The target is 2-oxo-4-hydroxy-4-carboxy-5-ureidoimidazoline decarboxylase from *Dreissena polymorpha*.

Target sequence: MSQKLSIPEVNALGYEEFIDRFGGAVEHGRLVAAAAWSARPFLSASDLHFRFCEFLDQLSQAGKEAVLRMYPDLAGKLANSGGLTEESVREHKAAGLDSLSADEHRTLSELNEAYKTKFGFPFVICARENKKDAIIQGLKRRMENDVRTEAVTGVNEVKKICHLRLQDLAEDSTSKM

Starting minibinder sequence: RRKYSEEDVANFIIAFIGDDTEFDFEILAEFFSPEYLESFAKALLSSDDLSPKSKKAIRRLLKRLRERLREER

A model of the two together, with the target as the first chain:
């Protein structure tokens, strides 16, 4: 990101510019950004994030699963396919997913496929907060959840990813300290 | 539970310009019936204040809504 906006600057944006800037905070999330827009003015960077999270929390089980299906699964991240956003590529590199051994790649691919078969949506984990070993262990632990629990867990990871992406885009007006 | 004004609904419909029409429709259907969205989108489309980009988004939504309503009837 080449520049951040202060919260007063965010509050001064027009609707379409807000959507264009913040619609990627959640993958394919222009509607989530539109929902957040309706809560203007934002009081802080935390309040901005809360408004994204508030919308996600209101979604039914089916809505939560729909959000999760928009995220690249580990197979896409491992292949570094052209379908990844700039934000997702950066997060993939930070987790070390571009430097896996053959055994690690096979293990993740097998676990990822089993996860998708069980739940019907991709495994979502905030890659900026986790190294590859933690991702493997997370897959193993979360495999044991029921589908309703796992959709909530996945959306909580979406919220973490959203938080980090919003921090790249906006900051509180006292940032010079 | 957050409630949305008519202005909010217009903004949701205009945001419906993503490449994944089924995802956007699934999310909108969480909050609004297809009949309501169709009536509202038609009213918006008759407005002279819309950009060509917004009109395109509304027409895409209307196409999907008509398909859904035909399936339900």
């Amino acid at each position: 990101m080449s520049q951040k906006l202060s919260i007063p600057e965010v509050n001064a944006l027009g609707y379409e510019e807000f959507i264009d800037r913040f619609g990627g905070a959640v993958e394919h999330g222009r509607l989530v950004a539109a929902a957040a827009w309706s809560a203007r003015p934002f009081l802080s960077a935390s309040d901005l994030h809360f408004r994204f999270c508030e919308f996600l929390d209101q979604l039914s089980q089916a809505g939560k699963e729909a959000v999760l299906r928009m995220y690249p699964d580990l197979a896409g991240k491992l292949a570094n396919s052209g379908g990844l956003t700039e934000e997702s590529v950066r997060e993939h590199k930070a987790a070390g997913l571009d430097s896996l051994s053959a055994d690690e790649h096979r293990t993740l691919s097998e676990l990822n496929e089993a996860y998708k078969t069980k739940f019907g949506f991709p495994f979502v984990i905030c890659a900026r907060e986790n190294k590859k070993d933690a991702i493997i262990q997370g897959l193993k632990r979360r495999m044991e959840n029921d589908v309703r629990t796992e959709a909530v867990t996945g959306v909580n990871e979406v919220k973490k990813i959203c938080h980090l992406r919003l921090q790249d885009l906006a900051e509180d007006s006292t940032s010079k300290m | 539970r957050r409630k949305y004004s008519e202005e909010d609904v217009a903004n949701f419909i205009i945001a419906f310009i993503g490449d994944d029409t089924e995802f956007d429709f699934e999310i909108l259907a969480e909050f609004f019936s297809p009949e309501y969205l169709e009536s509202f989108a038609k009213a918006l489309l008759s407005s002279d204040d819309l950009s060509p980009k917004s009109k395109k988004a509304i027409r895409r939504l209307l196409k999907r809504l008509r398909e859904r309503l035909r399936e339900e009837r």

All structures and binding effects described here are predicted by computation, not measured in the laboratory.

## Round 1: Glu30Asp

Glu30Asp shortens an acidic side chain in the binder's second helix. The glutamate rests against target Leu59 and hydrogen bonds to the Ser60 side chain and the backbone of Ser60 and Gly63.

Predicted affinity is lower, and the parent sequence is kept. The variant cannot be placed reliably on the target. Aspartate has the same charge, but its carboxylate may be poorly positioned for these hydrogen bonds.

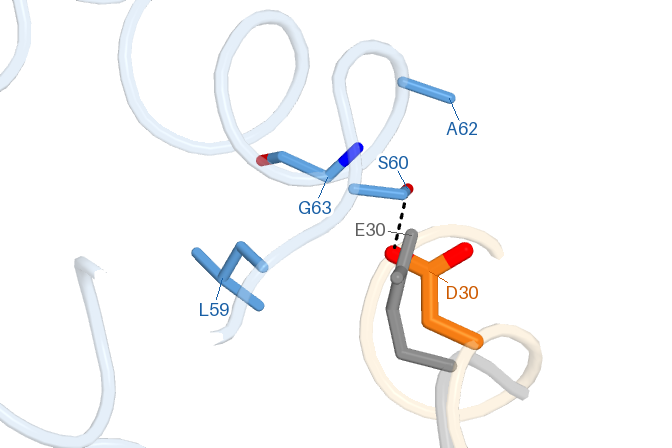
Glu30Asp is shown near target Leu59, Ser60, Ala62 and Gly63, with the old side chain gray, the new one orange and target residues blue. Here and below, any dashes link polar atoms that lie close in one sampled model; only those that persist from model to model count as bonds in the text.

## Round 2: Phe12Ile and Glu30Asp

Phe12Ile is combined with Glu30Asp. Phe12, in the binder's first helix, lies against target Ala34 and Ala35, while Glu30 bonds to target Ser60 and Gly63.

The variant is expected to be a much weaker binder and is dropped. No dependable complex emerges. The decline exceeds that of Glu30Asp alone, suggesting an added cost from losing the aromatic ring.

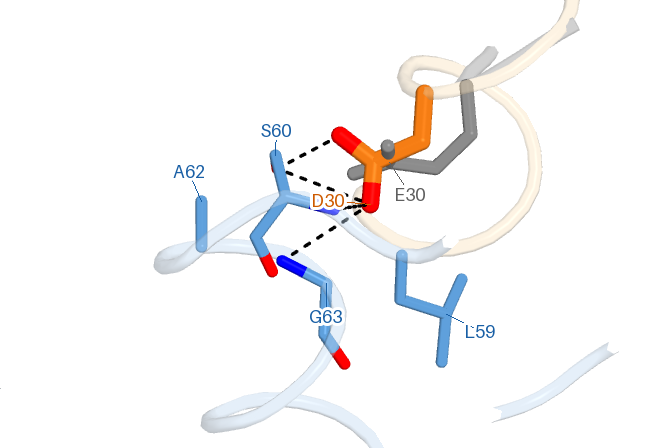
Glu30Asp is shown with target Leu59, Ser60, Ala62 and Gly63.

## Round 3: Ala15Phe and Asp20Leu

Ala15Phe enlarges a first-helix residue that grazes target Tyr15, Arg30, Leu31 and Ala34. Asp20Leu alters a binder loop residue with no persistent target contact.

The pair is predicted to be severely damaging, so the parent sequence stands. The binding mode becomes uncertain. A phenyl ring may not fit where alanine sits so near the target, although the loop substitution could also be responsible.

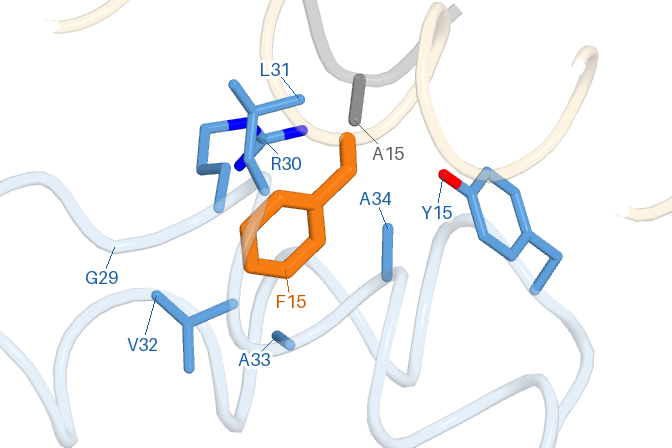
Ala15Phe is overlaid on the parent's pose, beside target Tyr15 and the stretch from Gly29 to Ala34.

## Round 4: Phe12Ile

Phe12Ile is now made alone, replacing the ring that covers target Ala34 and Ala35.

Predicted affinity is far lower, and the substitution is discarded. Again there is no trustworthy model of the complex. Alanines leave a shallow, nonpolar surface that a broad ring probably covers better than a smaller, branched side chain.

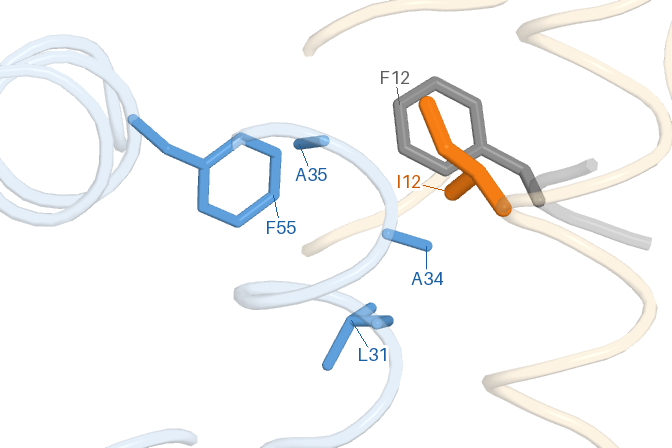
Phe12Ile is shown with target Leu31, Ala34, Ala35 and Phe55.

## Round 5: Leu28Tyr

Leu28Tyr changes a residue of the binder's second helix that makes only glancing contact with target Leu31.

By the score, the variant is far inferior, and it is not retained. Its position on the target is unresolved, and the slight original contact does not explain the loss. Tyrosine might crowd the interface or disturb the binder's own packing.

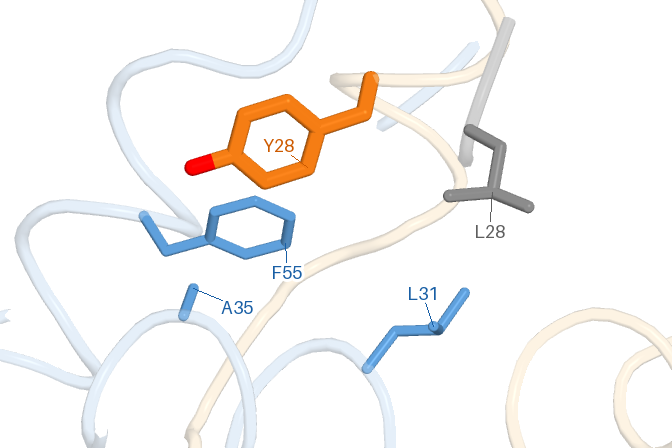
Leu28Tyr is overlaid on the parent's pose, near target Leu31, Ala35 and Phe55.

## Round 6: Tyr4Ser and Ile17Tyr

Tyr4Ser removes a ring from the binder's N-terminal loop, where it brushes target Ala35, Ser38, Phe55 and Gln58. Ile17Tyr adds a ring in the first helix, at a position lightly touching target Arg30.

A much weaker binder is expected, and neither substitution is kept. No reliable arrangement of the chains is found. Lost coverage at position 4 and added bulk at position 17 are both plausible causes.

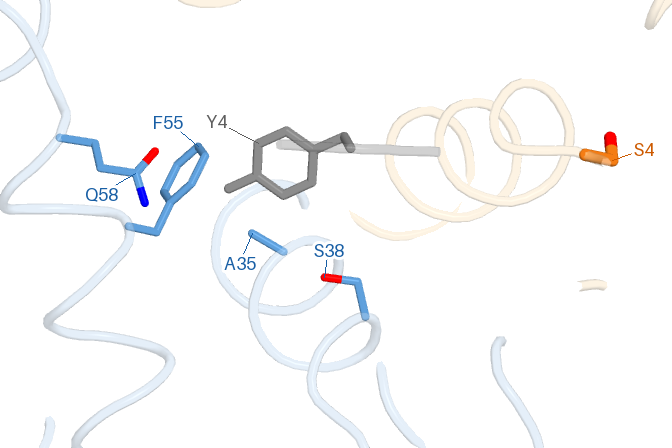
Tyr4Ser is overlaid on the parent's pose, with target Ala35, Ser38, Phe55 and Gln58.

## Round 7: Glu30Thr

Glu30Thr puts a small, neutral, polar residue in place of the binder glutamate that contacts target Leu59, Ser60 and Gly63.

The substitution is predicted to be tolerated, with about the same score, and the parent sequence remains. Thr30 sits against target Leu59 and Ser60 and keeps a hydrogen bond to the Ser60 side chain, though the backbone bonds are gone. Binder Glu26 also gains contact with target Ala66. Neither a negative charge nor a long side chain therefore seems essential here.

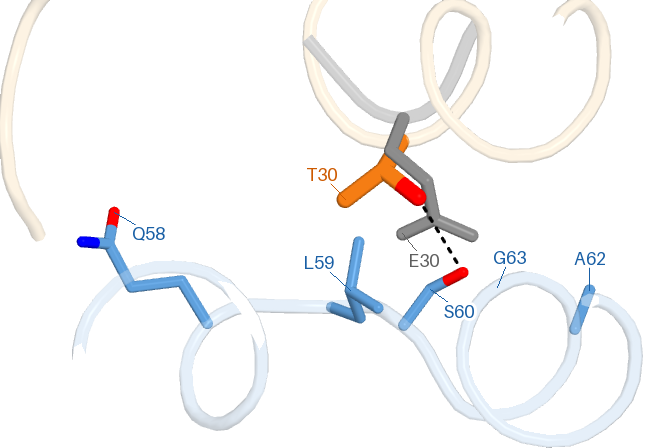
Glu30Thr is shown with target Gln58, Leu59, Ser60, Ala62 and Gly63.

## Round 8: Arg2Thr and Tyr4Asn

Arg2Thr and Tyr4Asn both alter the binder's N-terminal loop. Arg2 lies along target Ser38 and Ala39 and hydrogen bonds to the side chain and backbone of Ser38. Tyr4 skims target Ala35, Ser38, Phe55 and Gln58.

Predicted affinity is much lower, and the pair is set aside. The complex cannot be modelled with confidence. Shorter side chains may loosen the loop's hold on the target, but Tyr4 has only been replaced alongside another residue, so its share is unknown.

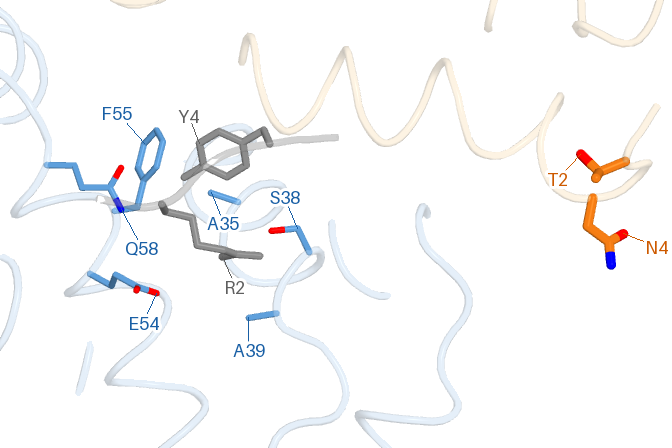
Arg2Thr and Tyr4Asn are overlaid on the parent's pose, near target Ala35, Ser38, Ala39, Glu54, Phe55 and Gln58.

## Round 9: Leu28Ile and Phe31Met

Leu28Ile and Phe31Met exchange hydrophobic residues in the binder's second helix. Leu28 just reaches target Leu31, and Phe31 presses against target Phe55 and Leu59.

The combination is predicted to be highly damaging and is not carried forward. It yields no convincing docked structure. Flexible methionine may be a poor replacement for a ring on this nonpolar patch, or isoleucine's branching may upset the helix packing.

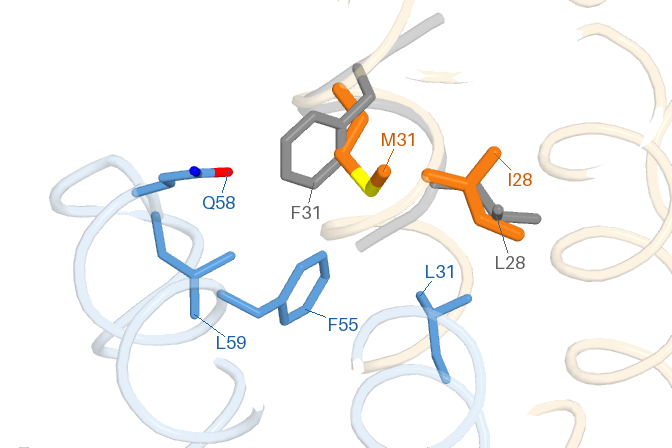
Phe31Met and Leu28Ile are shown with target Leu31, Phe55, Gln58 and Leu59.

## Round 10: Asp19Glu and Phe23Asp

Asp19Glu lengthens a first-helix residue that has no lasting contact with the target. Phe23Asp replaces a second-helix ring lying against target His28, Ala66, Val67 and Met70.

This variant is expected to be a stronger binder and becomes the parent sequence. Glu19 reaches target His28 and Arg30, hydrogen bonding to the histidine. Asp23 contacts target Ala66 and Arg69 and forms a salt bridge with the arginine, while binder Phe12 gains contact with target Phe55. Acidic groups plausibly suit this arginine-flanked region, though neither substitution can be credited separately.

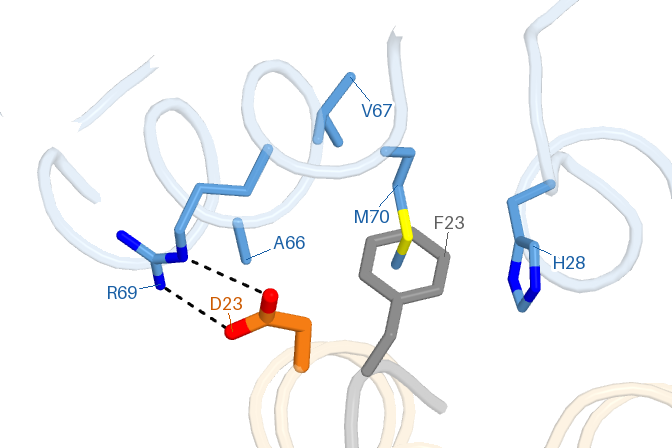
Phe23Asp is shown with target His28, Ala66, Val67, Arg69 and Met70.

## Round 11: Glu38Ile

Glu38Ile makes a residue in the binder's third helix hydrophobic. The glutamate has no regular contact with the target.

The variant is superior by the score and is adopted as the parent sequence. Ile38 also stays clear of the target. Elsewhere, binder Arg1 loses a hydrogen bond to the backbone of target Gln58, binder Ile14 leaves target Tyr15, and binder Glu19 loses its hydrogen bond to target His28. These contacts do not explain the gain, which may arise within the binder itself.

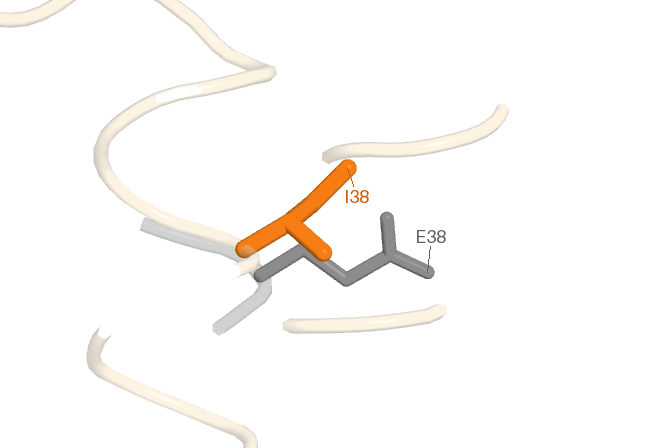
Glu38Ile is shown, with no target residue near enough to be drawn.

## Round 12: Glu30Met

Glu30Met substitutes a nonpolar chain of similar length for the binder glutamate, which touches target Ser60 and hydrogen bonds to Ser60 and Gly63.

Predicted affinity is lower, leaving the parent sequence in place. Met30 lies against target Leu59, Ser60 and Gly63 but forms no hydrogen bonds. Nonpolar contact apparently cannot compensate at a site that offers polar partners.

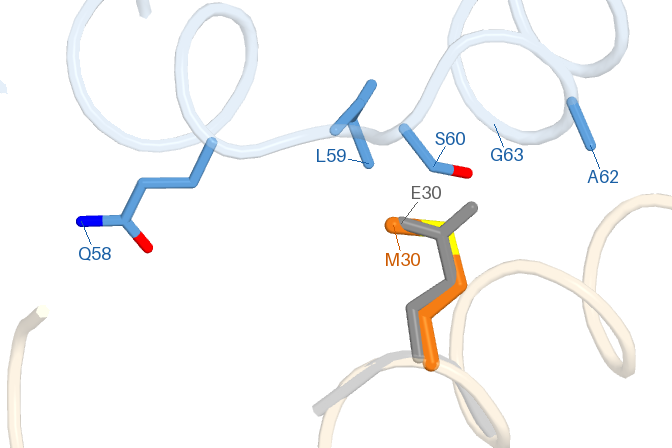
Glu30Met is shown with target Gln58, Leu59, Ser60, Ala62 and Gly63.

## Round 13: Glu30His

Glu30His places a polar ring at the same binder position, replacing the glutamate bonded to target Ser60 and Gly63.

The variant is inferior by the score and is discarded. His30 only brushes target Ser60. Binder Asp23 and Ile27 gain contacts with target Met70 and Val67, respectively, but binder Arg2 comes close to the like-charged target Arg51. Binder Glu19 loses contact with target His28 and a backbone hydrogen bond to target Arg30, and binder Phe31 leaves target Leu59. Across the variants at position 30, a hydrogen bond to Ser60 seems to matter, since only glutamate and threonine are seen to make one.

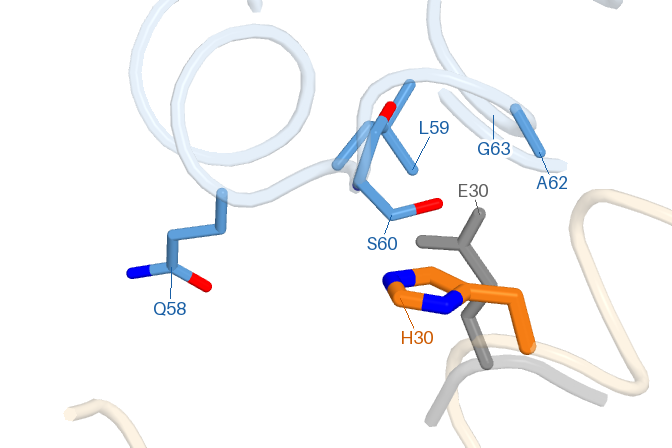
Glu30His is shown with target Gln58, Leu59, Ser60, Ala62 and Gly63.

## Round 14: Phe12Val

Phe12Val shrinks the binder residue that now contacts target Leu31, Ala34, Ala35 and Phe55.

The substitution is predicted to be very damaging, and Phe12 stays. The model offers no credible placement of the variant. Like isoleucine, valine probably cannot span this hydrophobic patch, and its branching is also less favorable in a helix.

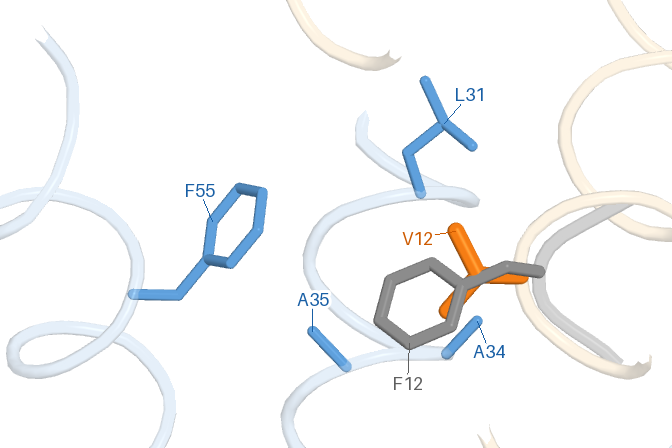
Phe12Val is shown with target Leu31, Ala34, Ala35 and Phe55.

## Round 15: Gly18Lys

Gly18Lys adds a long, positively charged side chain to the binder's first helix, where glycine makes only marginal contact with target Arg30.

Predicted affinity is higher, and the substitution is kept. Lys18 runs along target Glu16, Ile19 and Arg30 and forms salt bridges with target Glu16 and Asp20. Binder Tyr4 settles against target Ala35, and binder Ile14 meets target Tyr15 and Glu16. The lysine probably complements an acidic patch that glycine cannot reach, and it may also steady the helix.

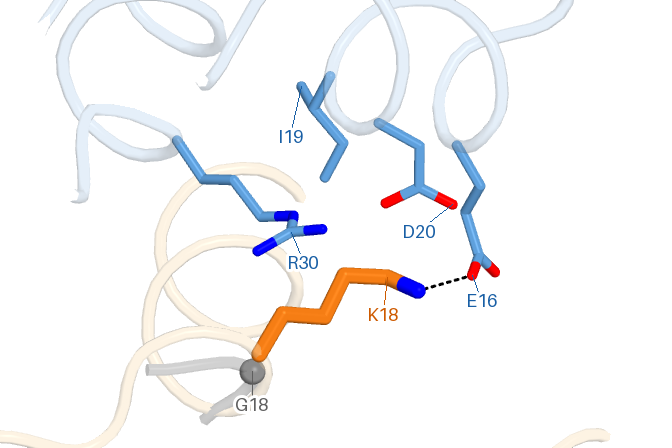
Gly18Lys is shown with target Glu16, Ile19, Asp20 and Arg30.

## Final design

The best design carries Gly18Lys, Asp19Glu, Phe23Asp and Glu38Ile. It is far superior to the starting design by the score, and its interface is predicted with confidence.

Final sequence: RRKYSEEDVANFIIAFIKEDTEDDFEILAEFFSPEYLISFAKALLSSDDLSPKSKKAIRRLLKRLRERLREER

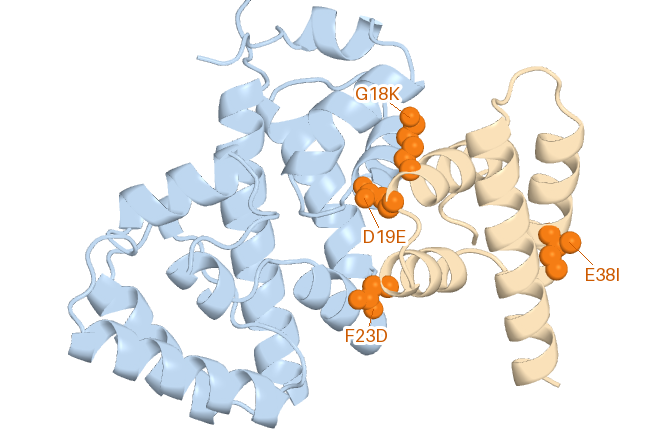
The final complex is shown with the target pale blue, the binder pale orange and side chains that differ from the start as orange spheres.

## What the predictions favor

The predictions favor a hydrophobic center built on target Leu31, Ala34, Ala35, Phe55 and Leu59. Binder Phe12, Ile27 and Phe31 cover it, with Tyr4 and Ala15 alongside. The case for a large ring is clearest at position 12. Support for keeping Tyr4, Phe31 and a small residue at position 15 comes only from paired substitutions.

Around this center, matched charges and hydrogen bonds are preferred. Binder Lys18 pairs with target Glu16 and Asp20, and binder Asp23 with target Arg69. In the final model, binder Glu19 forms a salt bridge with target Arg30 and a hydrogen bond to target His28. Binder position 30 appears to need a hydrogen bond to target Ser60, which glutamate or threonine supplies. Away from the interface, binder Ile38 is favored for reasons that remain unclear.

The predictions argue against isoleucine or valine at binder position 12, tyrosine at position 28, and aspartate, methionine or histidine at position 30.